# Editing a nanobody against a Rhodocyclales acylphosphatase

The target was an acylphosphatase from Rhodocyclales, a small enzyme of a family that hydrolyzes acyl phosphates.

Target sequence: MPDHSKPATSLVLRVRGKVQGVGYRAAAQAEALRLGLQGWVRNRADGSVEALVAGSEEAVERFVEWSRSGPPAAKVAEVACSPAAEEAPAGPFGVRPTY

The site combined a helix face, running from Glu57 through Glu61 and Val64 to Arg68, with strand residues Thr9 to Leu11 and Val76 to Ser82, followed by Pro83 in a loop. The binder was a nanobody, and both chains are numbered sequentially here.

Starting nanobody: QVQLVESGGGLVQAGGSLRLSCAASGRTSMLQEMGWYRQAPGKQRELVAAIFLRFIKIYGDFVKGRFTISRGNAKNTVYLQMNSLSVEDTAVYYCAAGNDVRISRNGGAPIPEGYWGQGTQVTVSS

Predicted structure:
């Protein structure tokens, strides 16, 4: 049986727009936890939000679709996606310090 | 050096269905996006549907669940199933492919070195 700690797909997102100071990280954490995703989210110094999400392709796809809108106060202009070079950390989806 | 060939367009009555096909050939191993865009006379080209990274499906807002994009078993083929068509769907439909993944608010944007087919006409009569 597959090990639940080794998700099928890992993805890095970079979200640009009016996305900091609007509750994006907290909303992303809540959505990722609802979808059963591992990973993390953080603000970047350039004003973007960065996330690593790992889980089933279905859950990752749903997170990407959600990220195009984010929380109500966000104005997302673009979501850039790439396969993750690193594995998601163990434990629940977390918020990381600004990088 | 990628060629895209569309098929499946034509004339259909409102409420009807069509299925478009697009086959990519040539140097296709680096493609990260394939999808469909449309252009009605006097309007800008707009995203209909695209598949990114082999599994992420994004649709234009106007689709509202009526269209479904899928990949064929043969690599480098995508299909667009269009149901519940209306006269507003009349346009030239273009297959597009590219090596980059950027998802705008209205779906993926064309990439600078992206590939385009010749287009297939879809005409929906009332």
């Amino acid at each position: 049986m597959p090990d639940h700690s080794k998700p099928a797909t890992s993805l890095v997102l970079r979200v640009r727009g009016k996305v900091q100071g609007v509750g994006y990280r907290a909303a992303a954490q809540a959505e990722a936890l609802r979808l059963g995703l591992q990973g993390w989210v953080r603000n970047r110094a350039d004003g973007s939000v960065e996330a690593l999400v790992a889980g089933s392709e279905e859950a990752v796809e749903r997170f990407v679709e959600w990220s195009r809108s984010g929380p109500p106060a966000a104005k997302v202009a673009e979501v850039a996606c790439s396969p993750a070079a690193e594995e998601a950390p163990a434990g629940p989806f977390g918020v990381r310090p600004t990088y | 050096q990628v060629q895209l060939v569309e098929s499946g367009g034509g004339l259909v009555q409102a409420g009807g269905s069509l299925r478009l096909s697009c086959a990519a050939s040539g140097r296709t191993s680096m493609l990260q996006e394939m999808g469909w865009y449309r252009q009605a006379p006097g309007k800008q080209r707009e995203l209909v549907a695209a598949i990114f990274l082999r599994f992420i499906k994004i649709y234009g807002d106007f689709v509202k669940g009526r269209f479904t994009i899928s990949r064929g078993n043969a690599k480098n083929t995508v299909y667009l199933q269009m149901n519940s068509l209306s006269v507003e769907d009349t346009a030239v439909y273009y297959c597009a492919a590219g090596n980059d993944v950027r998802i705008s608010r209205n779906g993926g944007a064309p990439i600078p070195e992206g590939y385009w087919g010749q287009g297939t006409q879809v005409t929906v009569s009332s």

At the start, the nanobody's CDR2 loop lay mainly against the helix, while CDR3 followed the strand around target Val79. Each design was made from the best so far, called the reference, and compared with it. All structures and effects on binding came from computation, not experiment.

## Design 1: I58V, Y59W, V101Q

In CDR2, Ile58 rested against target Arg68 and Tyr59 grazed it, while Val101 in CDR3 touched target Cys81. The design scored below the reference. It had no reliable pose, so contacts could not explain the result, though a shorter side chain at 58 or a polar one at 101 may have cost some packing.

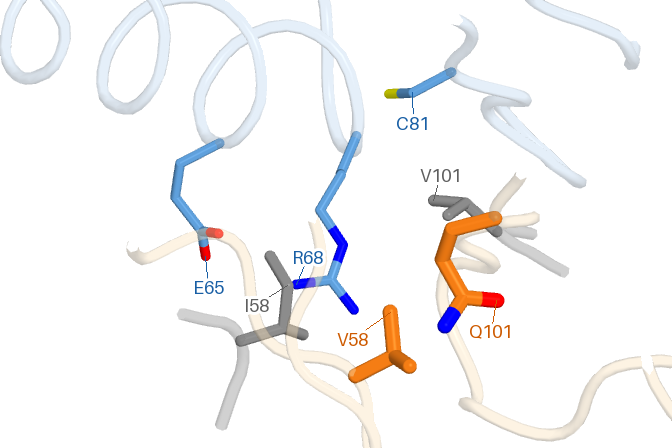
V101Q and I58V with target Glu65, Arg68 and Cys81; old side chains are gray, new ones orange and target residues blue. These views use one predicted model apiece and draw its polar contacts as dashes; the text counts only contacts that most of the models share.

## Design 2: Q32R, V101M, R102I

Gln32 in CDR1 had no lasting contact, whereas Val101 and Arg102 in CDR3 lay against target Cys81 and Glu78. The predicted effect was positive, and this became the reference.

Met101 kept the packing and added a backbone hydrogen bond with target Cys81, while Ile102 still touched target Glu78. The binder's Ser104 paired with the backbone of target Val79 and reached target Arg68, which Ile103 and Arg105 left. Better pairing along the strand probably helped, though no edit was isolated.

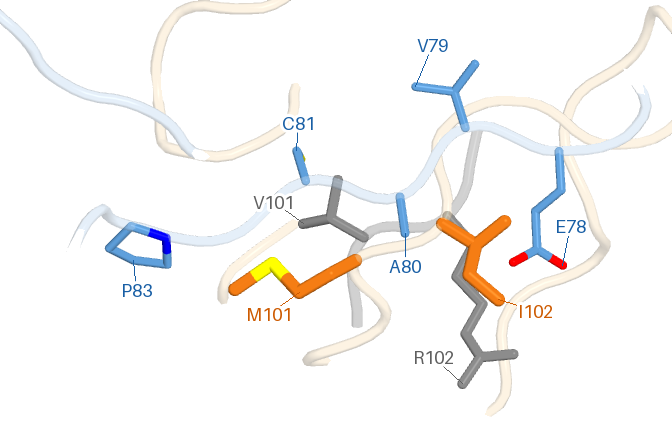
V101M and R102I beside target Glu78 to Cys81.

## Design 3: F55S, R105A, P112L

Phe55 in CDR2 covered target Thr9, Glu57 and Val60. In CDR3, Arg105 formed a salt bridge with target Glu78, and Pro112 had no regular partner. The design scored about level with the reference and was not kept.

In a shifted pose, Ser55 hydrogen-bonded to target Glu61 and Ala105 paired with the backbone of target Ala77. These bonds may have offset the lost aromatic packing and salt bridge.

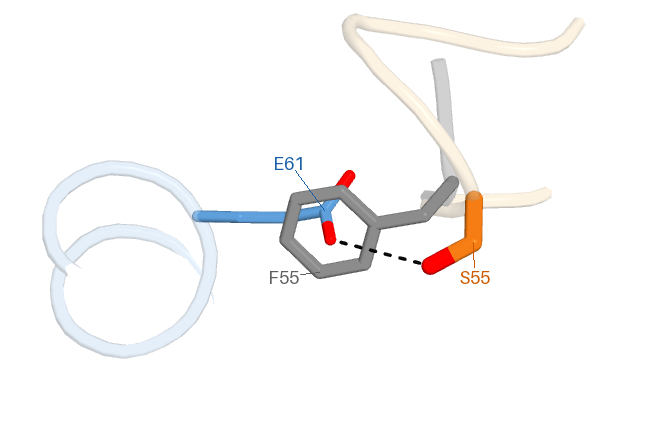
F55S near target Glu61, with the old binder laid onto the new pose.

## Design 4: I103T, S104D, R105S

In CDR3, Ile103 and Ser104 both paired with target Val79, Ser104 also touched target Arg68, and Arg105 bridged to target Glu78. The design was far inferior by the score, with no dependable pose. Plausibly, threonine offered too little nonpolar surface, and a more negative loop suited the neighboring glutamate poorly.

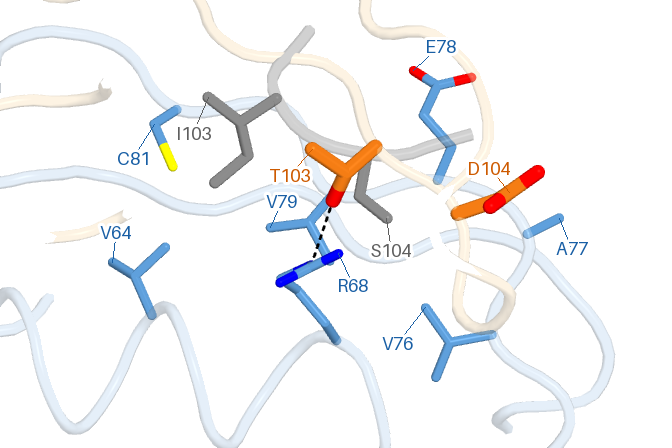
I103T and S104D with target Arg68, Glu78 and Val79.

## Design 5: L53Q, F55A

Leu53 in CDR2 touched target Pro83, and Phe55 lay over target Thr9, Glu57 and Val60. Replacing both was predicted to destabilize the complex.

The binder moved, with Gln53 hydrogen-bonding to the backbone of target Ser10 and Ala55 retaining only target Glu57. Its Ser104 also lost hold of target Arg68 and Val79. The new bond apparently did not repay these losses.

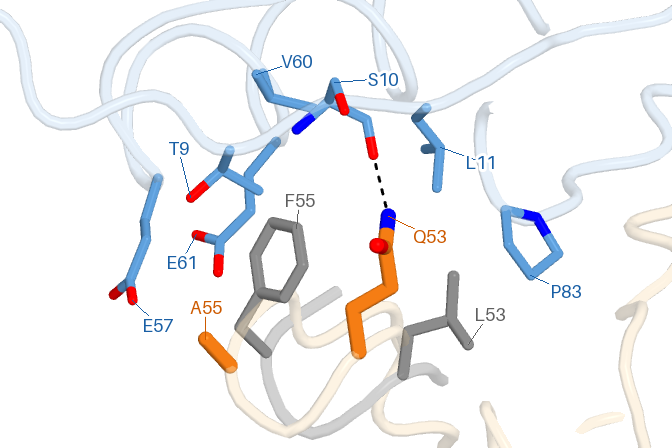
F55A and L53Q with target Ser10, Glu57, Val60 and Pro83.

## Design 6: I56L, I102T

Ile56 in CDR2 sat against target Leu11 and Val64, and Ile102 in CDR3 against target Glu78. Here the predicted effect was negative.

Leu56 traded target Leu11 for Glu61, while Thr102 stayed on target Glu78. Target Val79 lost its packing with the binder's Ile103 and its backbone bond with Ser104. A looser CDR3 may have been responsible, but the edits were not tested separately.

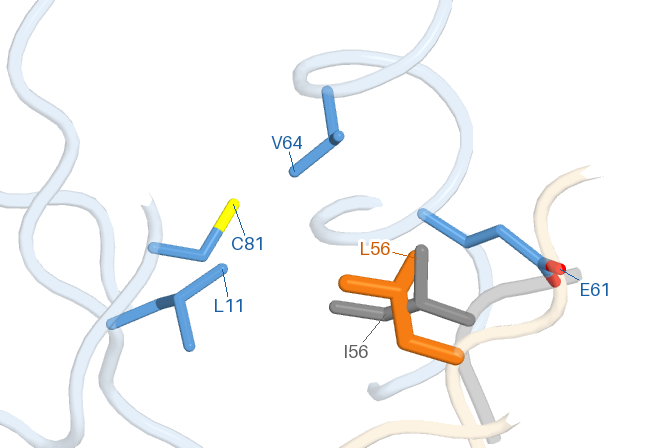
I56L among target Leu11, Glu61, Val64 and Cys81.

## Design 7: F55I, R105K, G107N

Phe55 contacted target Thr9, Glu57 and Val60, Arg105 paired with target Glu78, and Gly107 in CDR3 brushed target Arg68. This combination scored below the reference.

The pose changed, placing Ile55 against target Glu61 and Lys105 in a backbone bond with target Ala77, while Asn107 found no steady partner. Unlike serine, isoleucine could offer the glutamate no side-chain hydrogen bond, perhaps leaving the lost contacts uncompensated.

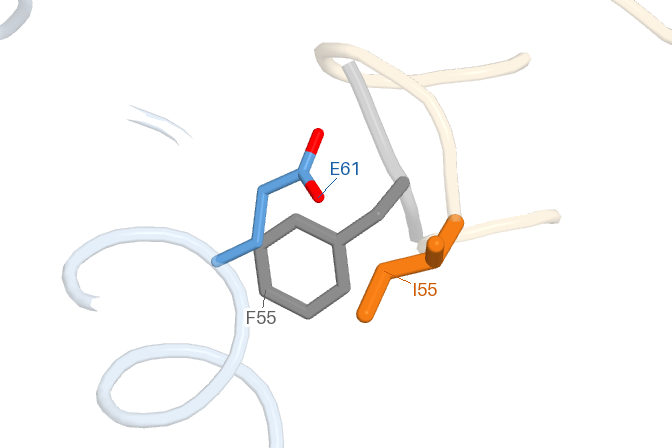
F55I near target Glu61, with the old binder laid onto the new pose.

## Design 8: L53G, F55S

These CDR2 edits removed the leucine touching target Pro83 and the ring covering target Thr9, Glu57 and Val60. They were predicted to destabilize the complex greatly, and no trustworthy pose emerged. Since Ser55 had been tolerated in design 3, suspicion fell on Gly53, which has no side chain to pack and makes a loop more flexible.

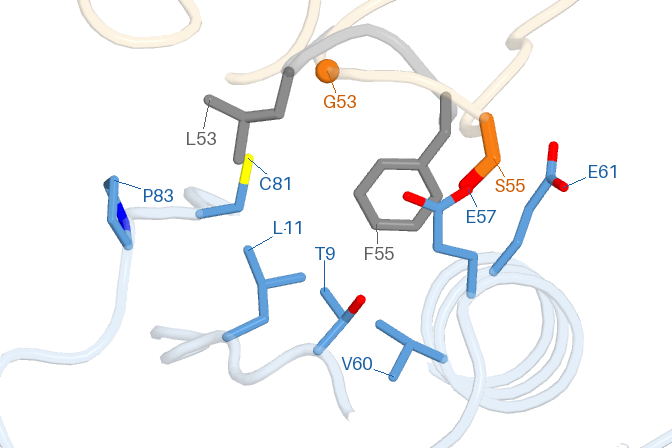
F55S and L53G laid onto the earlier pose, near target Thr9, Glu57, Val60 and Pro83.

## Design 9: I103F, R105S

Ile103 met target Val79 through both packing and backbone pairing, and Arg105 held the salt bridge to target Glu78. By the score, the design was inferior.

Phe103 preserved the backbone bond and leaned on target Arg68, while Ser105 bonded to the backbone of target Val76 and Ala77. Between them, Ser104 lost its contacts with target Arg68 and Val79. The bulkier ring may have disturbed the loop's fit.

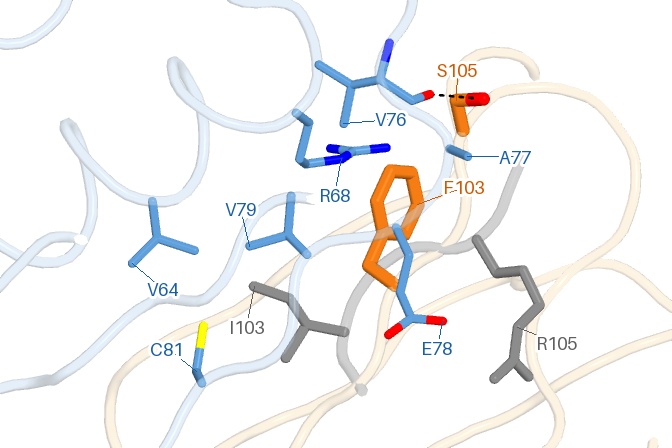
I103F and R105S with target Arg68 and Val76 to Val79.

## Design 10: I56W, I102L, R105N

Ile56 nestled against target Leu11 and Val64, while Ile102 and Arg105 both engaged target Glu78. The design scored far below the reference and could not be placed with confidence. Tryptophan may have been too large for the space beside the helix, although the CDR3 edits could also have contributed.

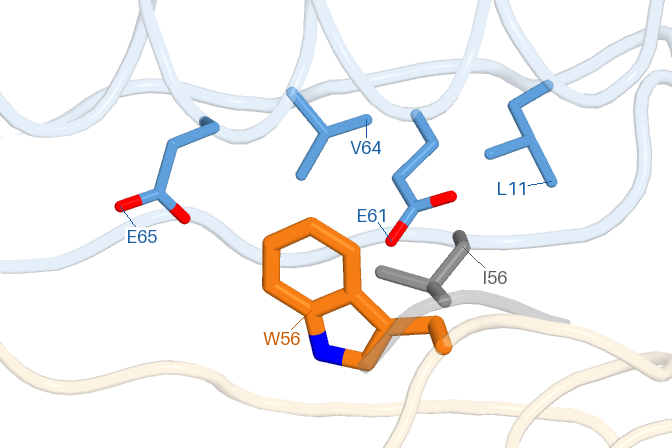
I56W with target Leu11, Glu61, Val64 and Glu65.

## Design 11: F55S, I56L

Phe55 lay on target Thr9, Glu57 and Val60, with its neighbor Ile56 on target Leu11 and Val64. Together the edits were predicted to stabilize the complex, and both entered the reference.

The binder resettled. Ser55 hydrogen-bonded to target Glu61 through backbone and side chain, and Leu56 pressed against target Glu61 and Val64. Its Phe52 reached target Leu11 and Cys81, and its Arg32 bonded to the backbone of target Ser10. Some contacts went, including the bond from binder Lys57 to target Glu61.

Neither edit had brought a gain with other partners, suggesting that they complemented each other or that those partners had masked a benefit.

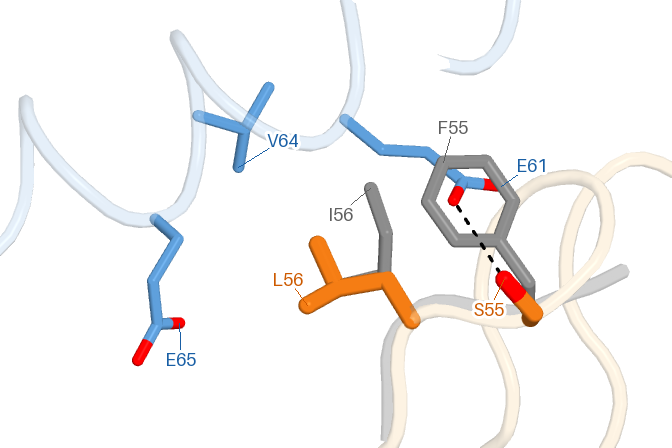
F55S and I56L near target Glu61, Val64 and Glu65, with the old binder laid onto the new pose.

## Design 12: L53G, S104A

Leu53 now rested on target Glu57 and Glu61, while Ser104 only skimmed target Ala77 and Glu78. The predicted effect was strongly negative, and the pose was unresolved. As in design 8, glycine at 53 was the likelier cause, since it removed packing and probably loosened CDR2.

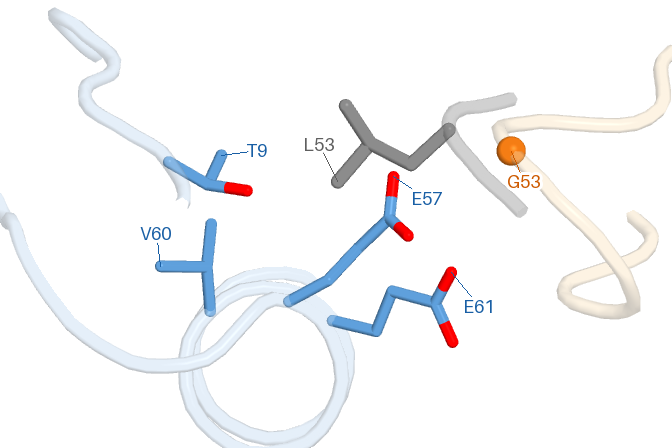
L53G laid onto the earlier pose, near target Thr9, Glu57, Val60 and Glu61.

## Design 13: L56E, I103M, R105M

Leu56 touched target Glu61 and Val64. Ile103 contacted target Arg68 and paired with target Val79, while Arg105 now lay along target Val76 and Ala77, bonding to the latter's backbone. The result scored far below the reference.

No reliable pose was available to explain why. One possibility is that Glu56 put a negative charge beside an acidic residue and a nonpolar patch, neither of which would favor it.

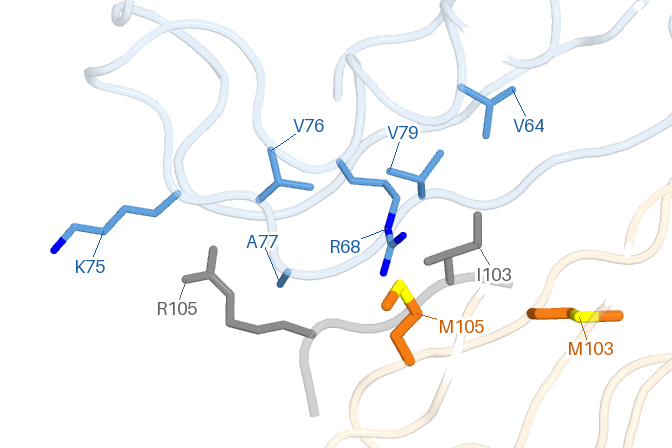
R105M and I103M laid onto the earlier pose, near target Arg68, Val76, Ala77 and Val79.

## Design 14: R32G, L53K, D100S

Arg32 bonded to target Ser10, Leu53 lay against target Glu57 and Glu61, and Asp100 in CDR3 touched target Ser82. The design proved markedly inferior by the score.

The binder shifted, leaving Gly32 and Lys53 without stable contacts and Ser100 just grazing target Cys81 and Ser82. Its Arg54 lost backbone bonds to target Glu57 and Glu61, which new contacts elsewhere apparently could not replace. Despite its complementary charge, lysine formed no salt bridge with either glutamate.

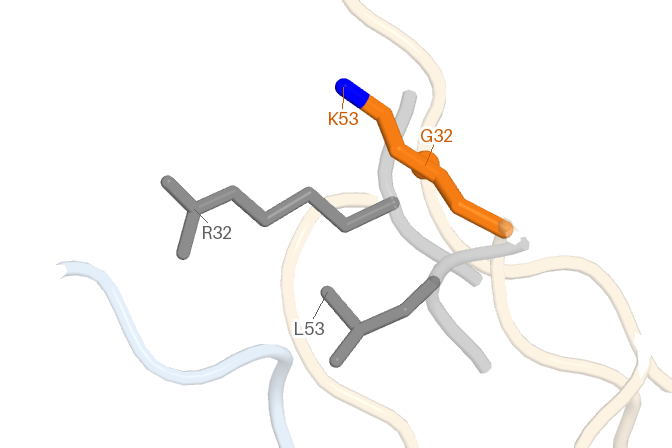
L53K and R32G, with the old binder laid onto the new pose and no target residue close enough to draw.

## Design 15: I58F, D100S, S104A

Ile58 by now made only glancing contact with target Arg68, as did Ser104 with target Ala77 and Glu78. Asp100 sat on target Ser82. This design scored above the reference and replaced it.

Phe58 packed against target Arg68, while Ser100 and Ala104 kept their predecessors' contacts. Aromatic rings pair well with arginine, making Phe58 a plausible source of the gain, though it was never tested alone.

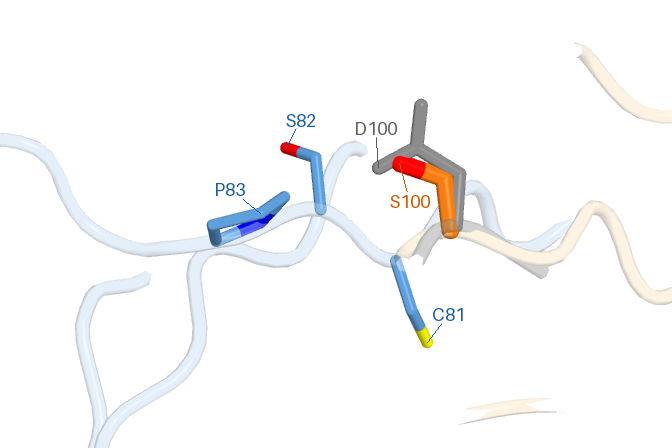
D100S beside target Cys81, Ser82 and Pro83.

## Design 16: N99E, I111F, E113N

Of these CDR3 residues, only Asn99 had a steady partner, target Pro83. The predicted effect was negative. Glu99 scarcely reached the proline, and Phe111 and Asn113 made no lasting contact. The reduced packing may have mattered, as might indirect changes in loop shape.

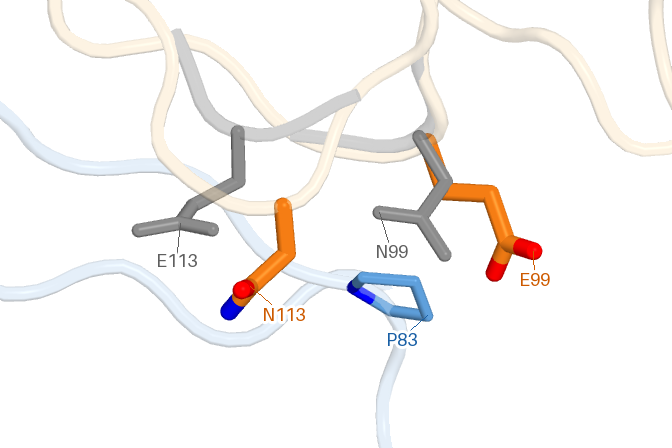
N99E and E113N with target Pro83.

## The resulting nanobody

Design 15 was the best overall and scored far above the start. It carried Q32R, V101M and R102I from design 2, F55S and I56L from design 11, and its own I58F, D100S and S104A. Confidence in its predicted interface was moderate.

Final sequence: QVQLVESGGGLVQAGGSLRLSCAASGRTSMLREMGWYRQAPGKQRELVAAIFLRSLKFYGDFVKGRFTISRGNAKNTVYLQMNSLSVEDTAVYYCAAGNSMIIARNGGAPIPEGYWGQGTQVTVSS

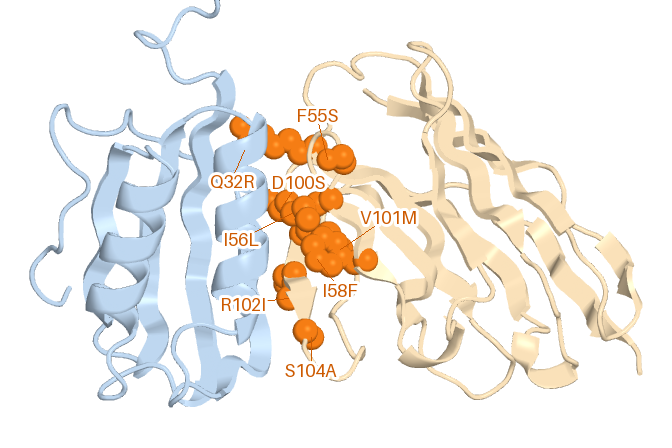
The final complex, with the target pale blue, the binder pale orange and side chains that differ from the start as orange spheres.

## What this target wants from a binder

Along the target's helix, the predictions favored nonpolar packing around a small polar residue in CDR2: leucines at 53 and 56, with Ser55 hydrogen-bonding to target Glu61, supported by the backbone of Arg54. Aromatic rings flanked this group, Phe52 on target Leu11 and Cys81 and Phe58 on target Arg68.

Along the strand, they favored backbone pairing from binder positions 101, 103 and 105 to target Cys81, Val79 and Ala77. The preferred side chains were nonpolar Met101, Ile102 and Ile103, with Arg105 retained. Nearby, the binder's Asn99 touched target Pro83 and its Arg32 reached target Ser10.

The predictions disfavored designs with glycine, glutamine or lysine at binder position 53, tryptophan or glutamate at 56, or any tested replacement of Ile103. Because edits always came in groups, these are patterns across combinations, and the effect of each substitution alone remains uncertain.